# Fitting a minibinder to an archaeal hydrolase

The surface covered by this 64-residue, two-helix binder was mostly helical, with hydrophobic patches bordered by charged side chains. It belongs to L-2-amino-thiazoline-4-carboxylic acid hydrolase from a Candidatus Bathyarchaeota archaeon.

Target sequence: MIDATTKDVYYYPNCFHKFFPLTLRKLVMSQPSRREIMDGFEAARARTFYFMAKALIDELGEERGREVIRETVREMSKSSGLATKQRYEEEGKENTWENHRAENGPVYSVAWIGGTTKNEPDHKIIEYTYCPLGAAFTRMGKEAEEIGDIYCSVTDDAFWSGFNPDWRVTREKSFSHDGVCRLVWRRD

Starting binder: MFEDYDEEWNEQMKYFKKFVKDDDDSDDDDDESNERLDEILERILLNEMMRMFQHILKNIEKKE

Predicted complex (target, then binder):
Amino acid sequence: MIDATTKDVYYYPNCFHKFFPLTLRKLVMSQPSRREIMDGFEAARARTFYFMAKALIDELGEERGREVIRETVREMSKSSGLATKQRYEEEGKENTWENHRAENGPVYSVAWIGGTTKNEPDHKIIEYTYCPLGAAFTRMGKEAEEIGDIYCSVTDDAFWSGFNPDWRVTREKSFSHDGVCRLVWRRD
Amino acid sequence: MFEDYDEEWNEQMKYFKKFVKDDDDSDDDDDESNERLDEILERILLNEMMRMFQHILKNIEKKE
């Protein structure tokens, strides 16, 4: 019996020939929910990042490899922020925290649990008690958690450095280590 | 390589976010809608891999 109980991060249609009764197998083998699809996507992102980062660290050594990966995440995330700012400009939309949250809140709500816990003009906090990316790194083990921290420690601030550099973003808590991801925006 | 993965990423994100927001107003969780979400996300993942690879190559060449 091959992996009969797993809900894989990759979409794998199950065979009809599992040992469960046919009716129960149909329930288990039904098409995944949107949450399961987003969980699977974020887990695939985690796995892809882990293997790419691990290969670089193995090839370049710990210090150089970690430096290359960290800078890569910063650059990629900043370019995403710049691209998002450009799109907002084309749409006639201001690149405010509020407009970004209105666009992205519904997307996060598919699989993240939590949300905004402070919303002051110069101080915003978002807390997630479940992050599918963080959960995926945690399931992969301690080494993957540490490698995932490279990504999660810089990606949000880097994105905002492109999208709206009036804000600085710090990750005060991580899902993998603290059970909650706490992201804090402060005006610079 | 002269490919603009950032522009492609931006269009992918716009389509994905609109798809999620429009579908959120529906009770419909049918198999066809979920299959399209899968396809959208697979393309996004591939693009993200290519973007990351481009930045890795650039950063390796910096000789720091």

All structures and binding effects here were calculated, and only experiments could confirm them. Each variant was built on and compared with the reference, the best design up to that point. Mutations are always in the binder, and were discarded unless noted.

## Along the second helix

The first variant was His55→Arg/Lys58→Val/Asn59→Leu. His55 and Asn59 had hydrogen-bonded to target Glu75, Asn59 also to Thr72, while Lys58 only grazed Glu75. Put simply, the binder was predicted to stick far less tightly. It could not be placed reliably on the target, so the contacts offered no explanation.

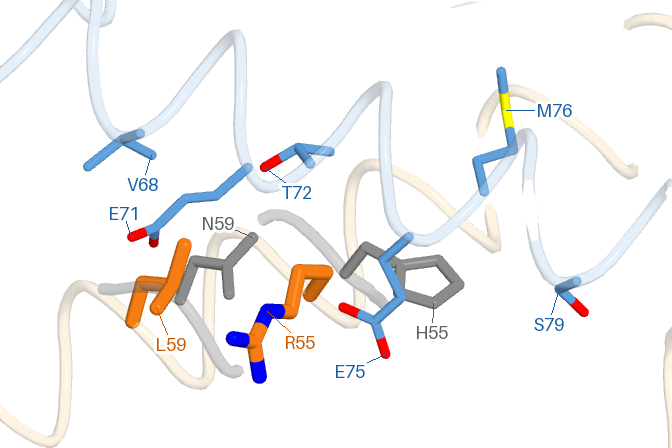
His55→Arg/Asn59→Leu near target Thr72, Glu75 and Met76, with old side chains gray, new ones orange and target residues blue. These views use one predicted model apiece and draw its polar contacts as dashes; only those that persist from model to model count as bonds in the text.

Consider Arg51→Tyr/Asn59→Ser. Arg51 had hydrogen-bonded to target Ser80 and the Met76 backbone, and Asn59 to Thr72 and Glu75. Predicted affinity fell sharply. Tyr51 lay against target Met76 and Ser79, and Ser59 made only glancing contacts. Losing either set of hydrogen bonds could have been responsible.

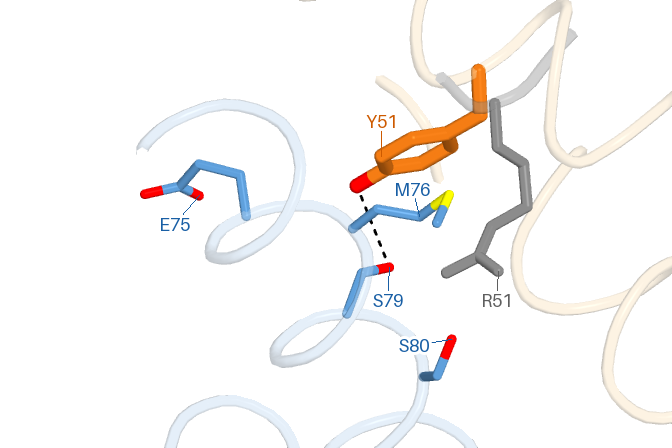
Arg51→Tyr beside target Met76, Ser79 and Ser80.

In Leu37→Glu/Asp38→Gln/Glu48→Asp, the first two positions had touched target Ile37, while Glu48 lay against Arg45 and Met76 and formed a salt bridge with the arginine. The variant was modelled to bind worse. The Ile37 contacts faded, and the shorter Asp48 kept only the salt bridge, suggesting that charge pairing could not replace lost packing.

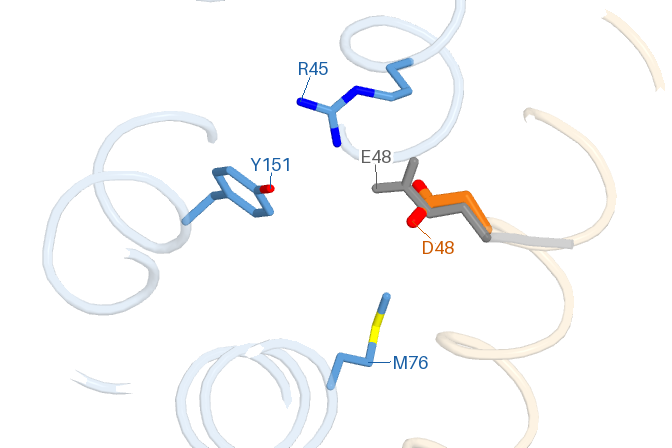
Glu48→Asp near target Arg45 and Met76.

## Across both helices

Val20→Met/Arg51→Met changed a contact with target Val107 and the arginine bonded to Met76 and Ser80. When introduced, the pair severely impaired predicted binding. Met20 reached further, adding target Arg34, Met38 and Val110. Met51 still touched Met76 but lacked arginine's hydrogen-bond donors, the likelier problem.

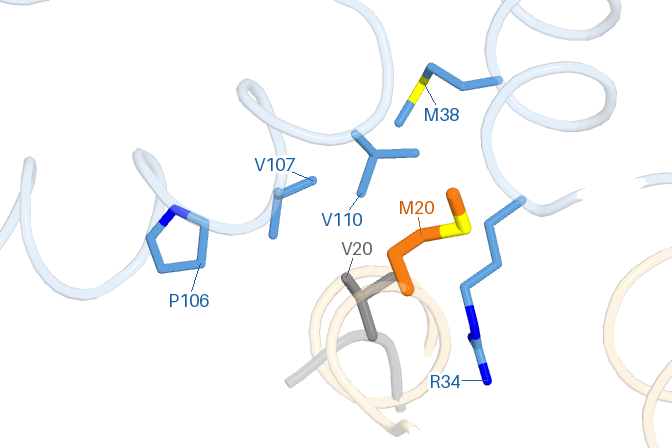
Val20→Met among target Arg34, Met38, Val107 and Val110.

Lys14→His/Asp23→Tyr/Arg51→Trp replaced a contact with target Arg87, a salt bridge to Arg34 and the bonds to Met76 and Ser80. In short, the binder was expected to hold much more weakly. His14 kept its contact, Tyr23 hydrogen-bonded to target Gln31 and the Pro32 backbone, and Trp51 rested on Glu75 and Met76. The binder shifted, perhaps because two polar anchors were gone.

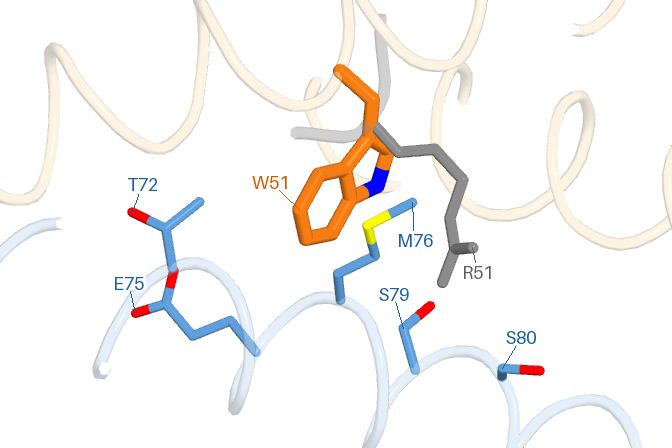
Arg51→Trp beside target Glu75, Met76 and Ser80.

Take Lys21→Tyr/Leu45→Phe. Lys21 had touched target Pro106, and Leu45 had nestled among Phe41, Ala44 and Arg45. Computed affinity was lowered. Tyr21 added a hydrogen bond to the target's Glu103 backbone and Phe45 also reached Thr48, so the contacts did not explain the decline.

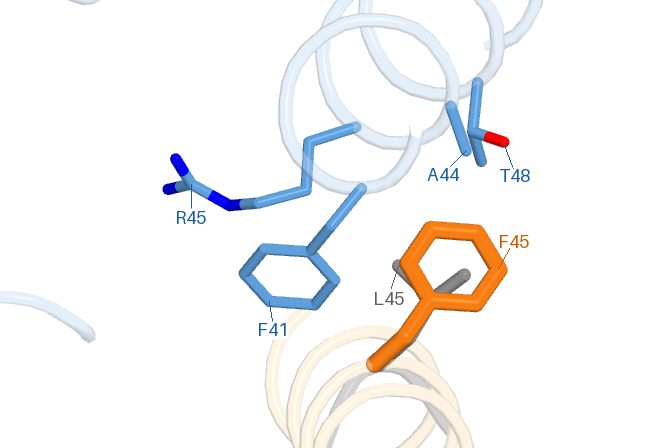
Leu45→Phe against target Phe41, Ala44, Arg45 and Thr48.

With Asn10→His/Asp38→Gln, the asparagine had hydrogen-bonded to target Arg87 and the Ala83 backbone, and the aspartate had touched Ile37. The variant was predicted to bind about as before. His10 covered the same residues without hydrogen bonds and Gln38 only brushed Ile37, so those interactions seemed dispensable.

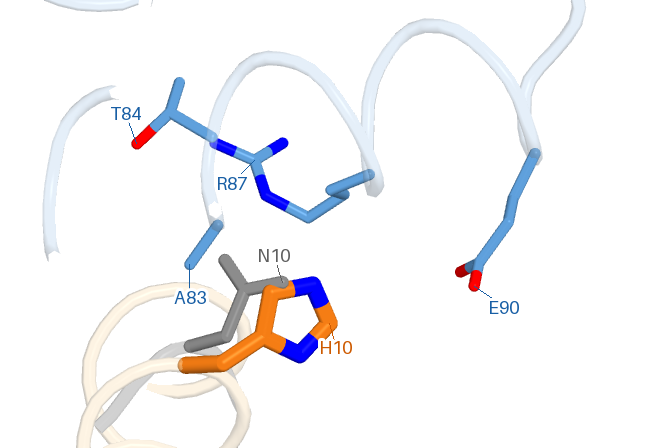
Asn10→His near target Ala83 and Arg87.

Next came Lys17→Tyr/Val20→Met. Both old residues had touched target Val107. Lys17 also paired with Glu103 and hydrogen-bonded to Asn104, but sat near the like-charged Arg87. Together the mutations improved predicted binding, and this became the reference. Tyr17 kept the Asn104 bond and spread across Arg87, Glu103 and Val107, while Met20 stayed on Val107. Swapping a repelled charge for a broad ring plausibly helped, though neither mutation was tested alone.

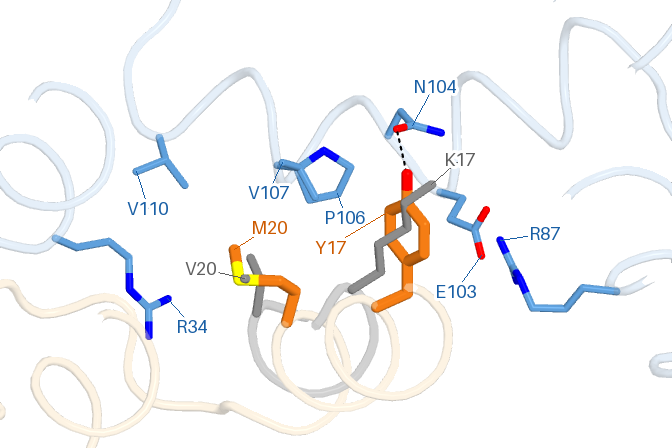
Lys17→Tyr/Val20→Met near target Arg87, Glu103, Asn104 and Val107.

## The central groove and its flanks

In Asp28→Pro/Asp38→Gln/His55→Phe, Asp28 had skimmed target Arg34, Asp38 had touched Ile37, and His55 had lain over Thr72, Glu75 and Met76. Put simply, modelled binding hardly changed. Pro28 and Gln38 made little contact, while Phe55 covered histidine's patch plus Ser79, suggesting that a ring sufficed without a hydrogen bond.

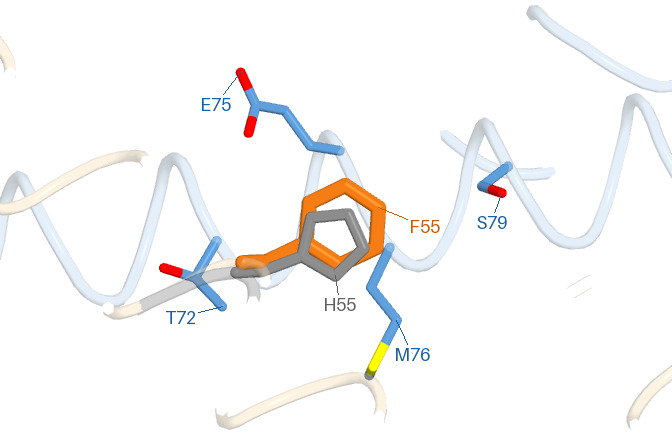
His55→Phe over target Thr72, Glu75, Met76 and Ser79.

Consider Tyr17→Asn/Met52→Phe. Tyr17 had spanned the target's Arg87–Val107 patch, and the binder's Met52 had sat against target Phe49, Met52 and Met76. Predicted affinity dropped. Asn17 bonded to Glu103 but reached nothing else, whereas Phe52 kept its neighbours and added Thr72. Lost coverage at position 17 was the more visible cause, though crowding by Phe52 remained possible.

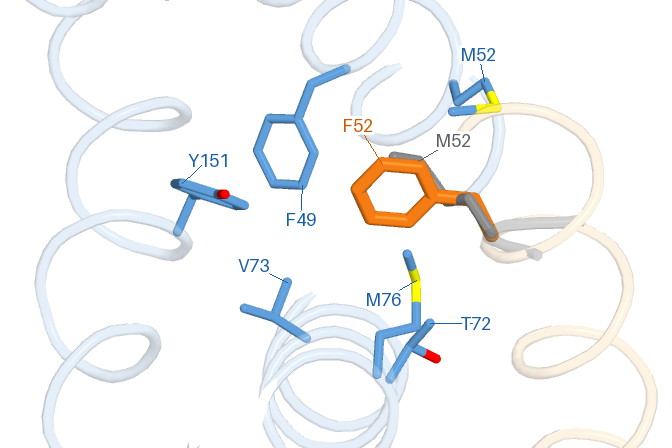
Met52→Phe among target Phe49, Met52, Thr72 and Met76.

For Phe19→Ile/Asn34→Asp/Arg51→Phe, Phe19 had grazed target Arg34, Asn34 had bonded to the Pro32 backbone, and Arg51 to Met76 and Ser80. The variant was computed to bind far worse. Asp34 and the Ile19 backbone both engaged target Arg34, but Phe51 merely rested on Glu75, Met76 and Ser79. Again the missing arginine bonds were the common suspect.

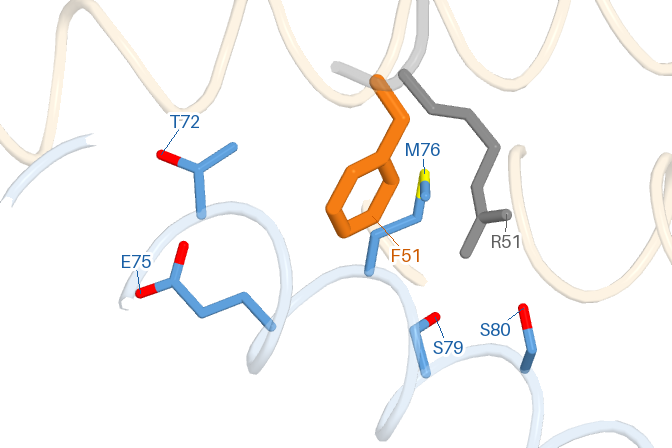
Arg51→Phe beside target Glu75, Met76, Ser79 and Ser80.

Trp9→Tyr/Tyr17→Gln exchanged one ring lying on target Ser80 and Ala83 and another spanning Arg87, Glu103, Asn104 and Val107. The pair impaired predicted binding. Tyr9 retained both contacts, but Gln17 touched only Glu103, consistent with that site favoring an aromatic ring.

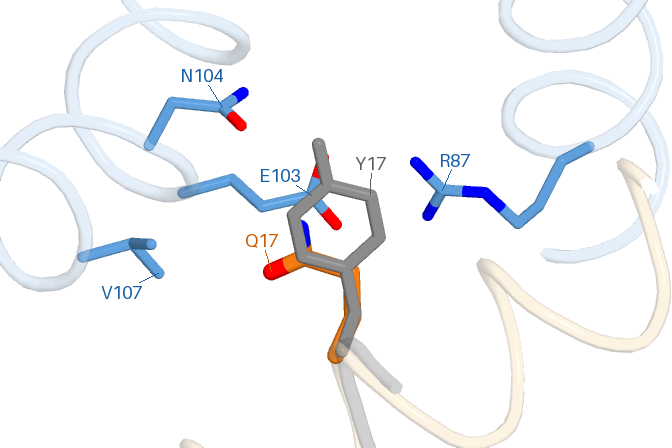
Tyr17→Gln near target Arg87, Glu103, Asn104 and Val107.

## Toward the ends of the interface

In Lys14→Ala/Asp25→Gly/Asn59→Val, Lys14 had touched target Arg87, Asp25 had no lasting partner, and Asn59 had bonded to Thr72 and Glu75. The binder was expected to stick about as tightly as before. Ala14 and Gly25 made little or no contact, while Val59 settled against target Val68, Glu71 and Thr72. Compact packing apparently could substitute for asparagine's hydrogen bonds.

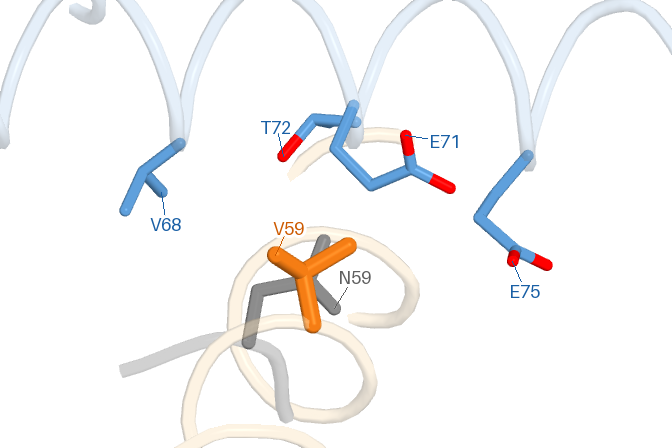
Asn59→Val near target Val68, Glu71, Thr72 and Glu75.

Take Asn10→His/Asp28→Pro/Lys63→Met. In this reference, Asn10 touched target Ala83, Asp28 skimmed Arg34, and Lys63 contacted Arg64 and formed a salt bridge with Glu67. Predicted affinity rose, making this the new reference. His10 bonded to the Ala83 backbone and touched Gln86 and Arg87, while Pro28 stayed peripheral. Met63 kept a backbone bond to Arg64 and lay along Glu67, Val68 and Glu71. His10 and Pro28 had each appeared in neutral variants, which pointed to Met63's packing without isolating it.

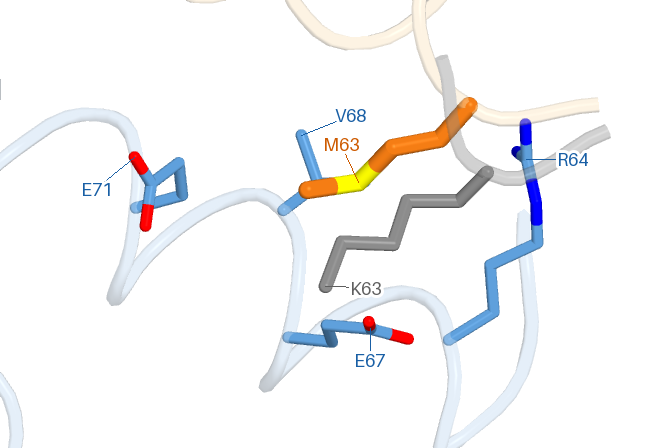
Lys63→Met beside target Arg64, Glu67, Val68 and Glu71.

With Arg36→Ser/Asp38→Asn/Leu41→Tyr, Arg36 had no steady partner, Asp38 had touched target Ile37, and Leu41 had fitted against Met38 and Phe41. The variant was modelled to bind worse. Ser36 and Asn38 behaved like their predecessors and Tyr41 added Ile37, but nearby binder residues lost their hydrogen bonds to target Arg34. The larger ring may have nudged that stretch away.

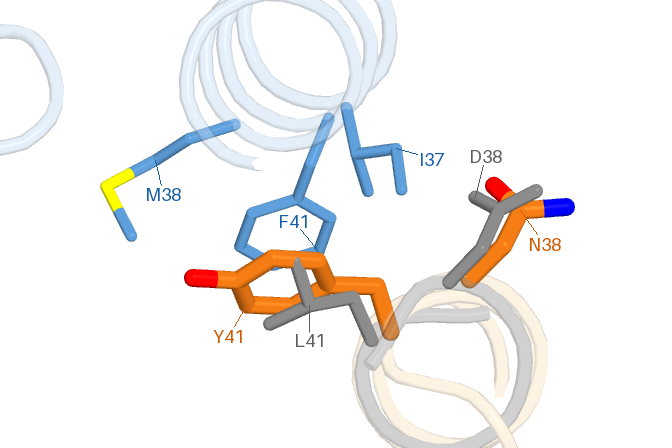
Leu41→Tyr/Asp38→Asn against target Ile37, Met38 and Phe41.

Met49→Ala/Asn59→Val altered a contact with target Thr48 and the bonds to Thr72 and Glu75. When introduced, it greatly weakened predicted binding. Ala49 scarcely reached the target and the binder shifted, while Val59 again met Val68, Glu71 and Thr72. Since valine had been tolerated earlier, the space vacated by Met49 was the likelier cause.

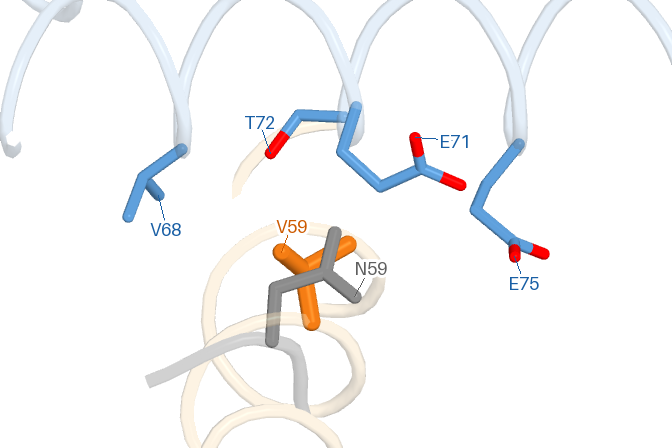
Asn59→Val against target Val68, Glu71 and Thr72.

In Trp9→Tyr/His55→Phe, Trp9 had lain on target Ser80 and Ala83, and His55 on Glu75 and Met76. Put simply, predicted binding stayed about level. Tyr9 only brushed Ser80 and Phe55 kept both contacts, so these positions seemed to accept other rings.

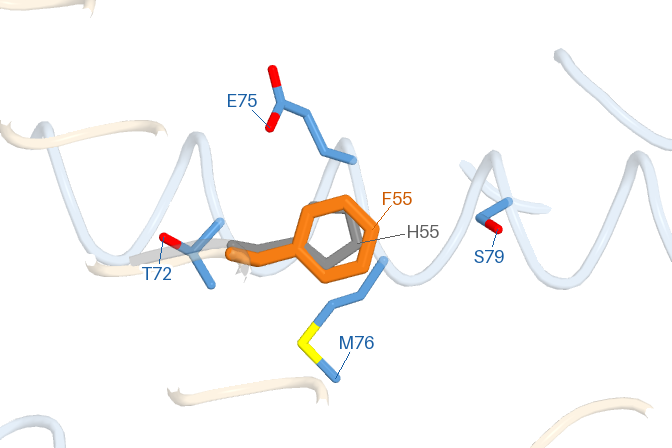
His55→Phe beside target Glu75 and Met76.

## What the target wants

The best design carried Asn10→His/Lys17→Tyr/Val20→Met/Asp28→Pro/Lys63→Met. It was predicted to bind far better than the start, with a confidently modelled interface.

Final binder: MFEDYDEEWHEQMKYFYKFMKDDDDSDPDDDESNERLDEILERILLNEMMRMFQHILKNIEKME

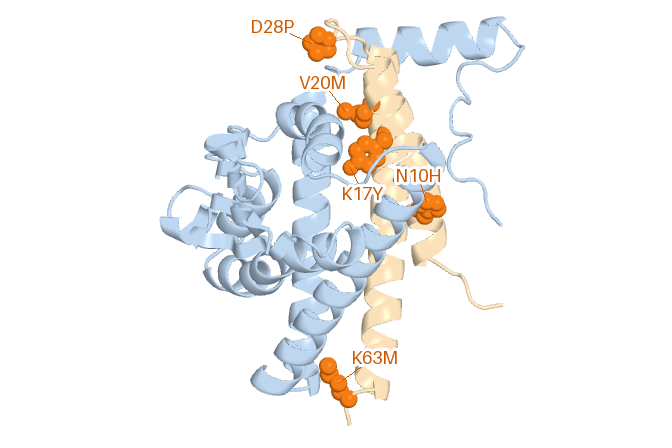
The final complex, with the target pale blue, the binder pale orange and side chains differing from the start as orange spheres.

The predictions favored a hydrophobic stripe of binder Leu37, Leu41, Leu45, Met49 and Met52, running from target Ile37 and Phe41 to Met76. Beside it, they favored Glu48 against target Arg45 and Arg51 hydrogen-bonded to Ser80 and the Met76 backbone. Every variant replacing Arg51 fared far worse, although each carried other mutations.

At the flanks, they favored tyrosine at binder position 17, over target Arg87 and Val107, and probably methionine at 63, near Val68. Positions 9 and 55 accepted alternative rings, and 59 accepted asparagine or valine.

The models argued against nonpolar or aromatic replacements for Arg51, shrinking Met49, and amides at 17. More tentatively, they discouraged enlarging the stripe's residues into rings, since the extra contacts came with no predicted gain.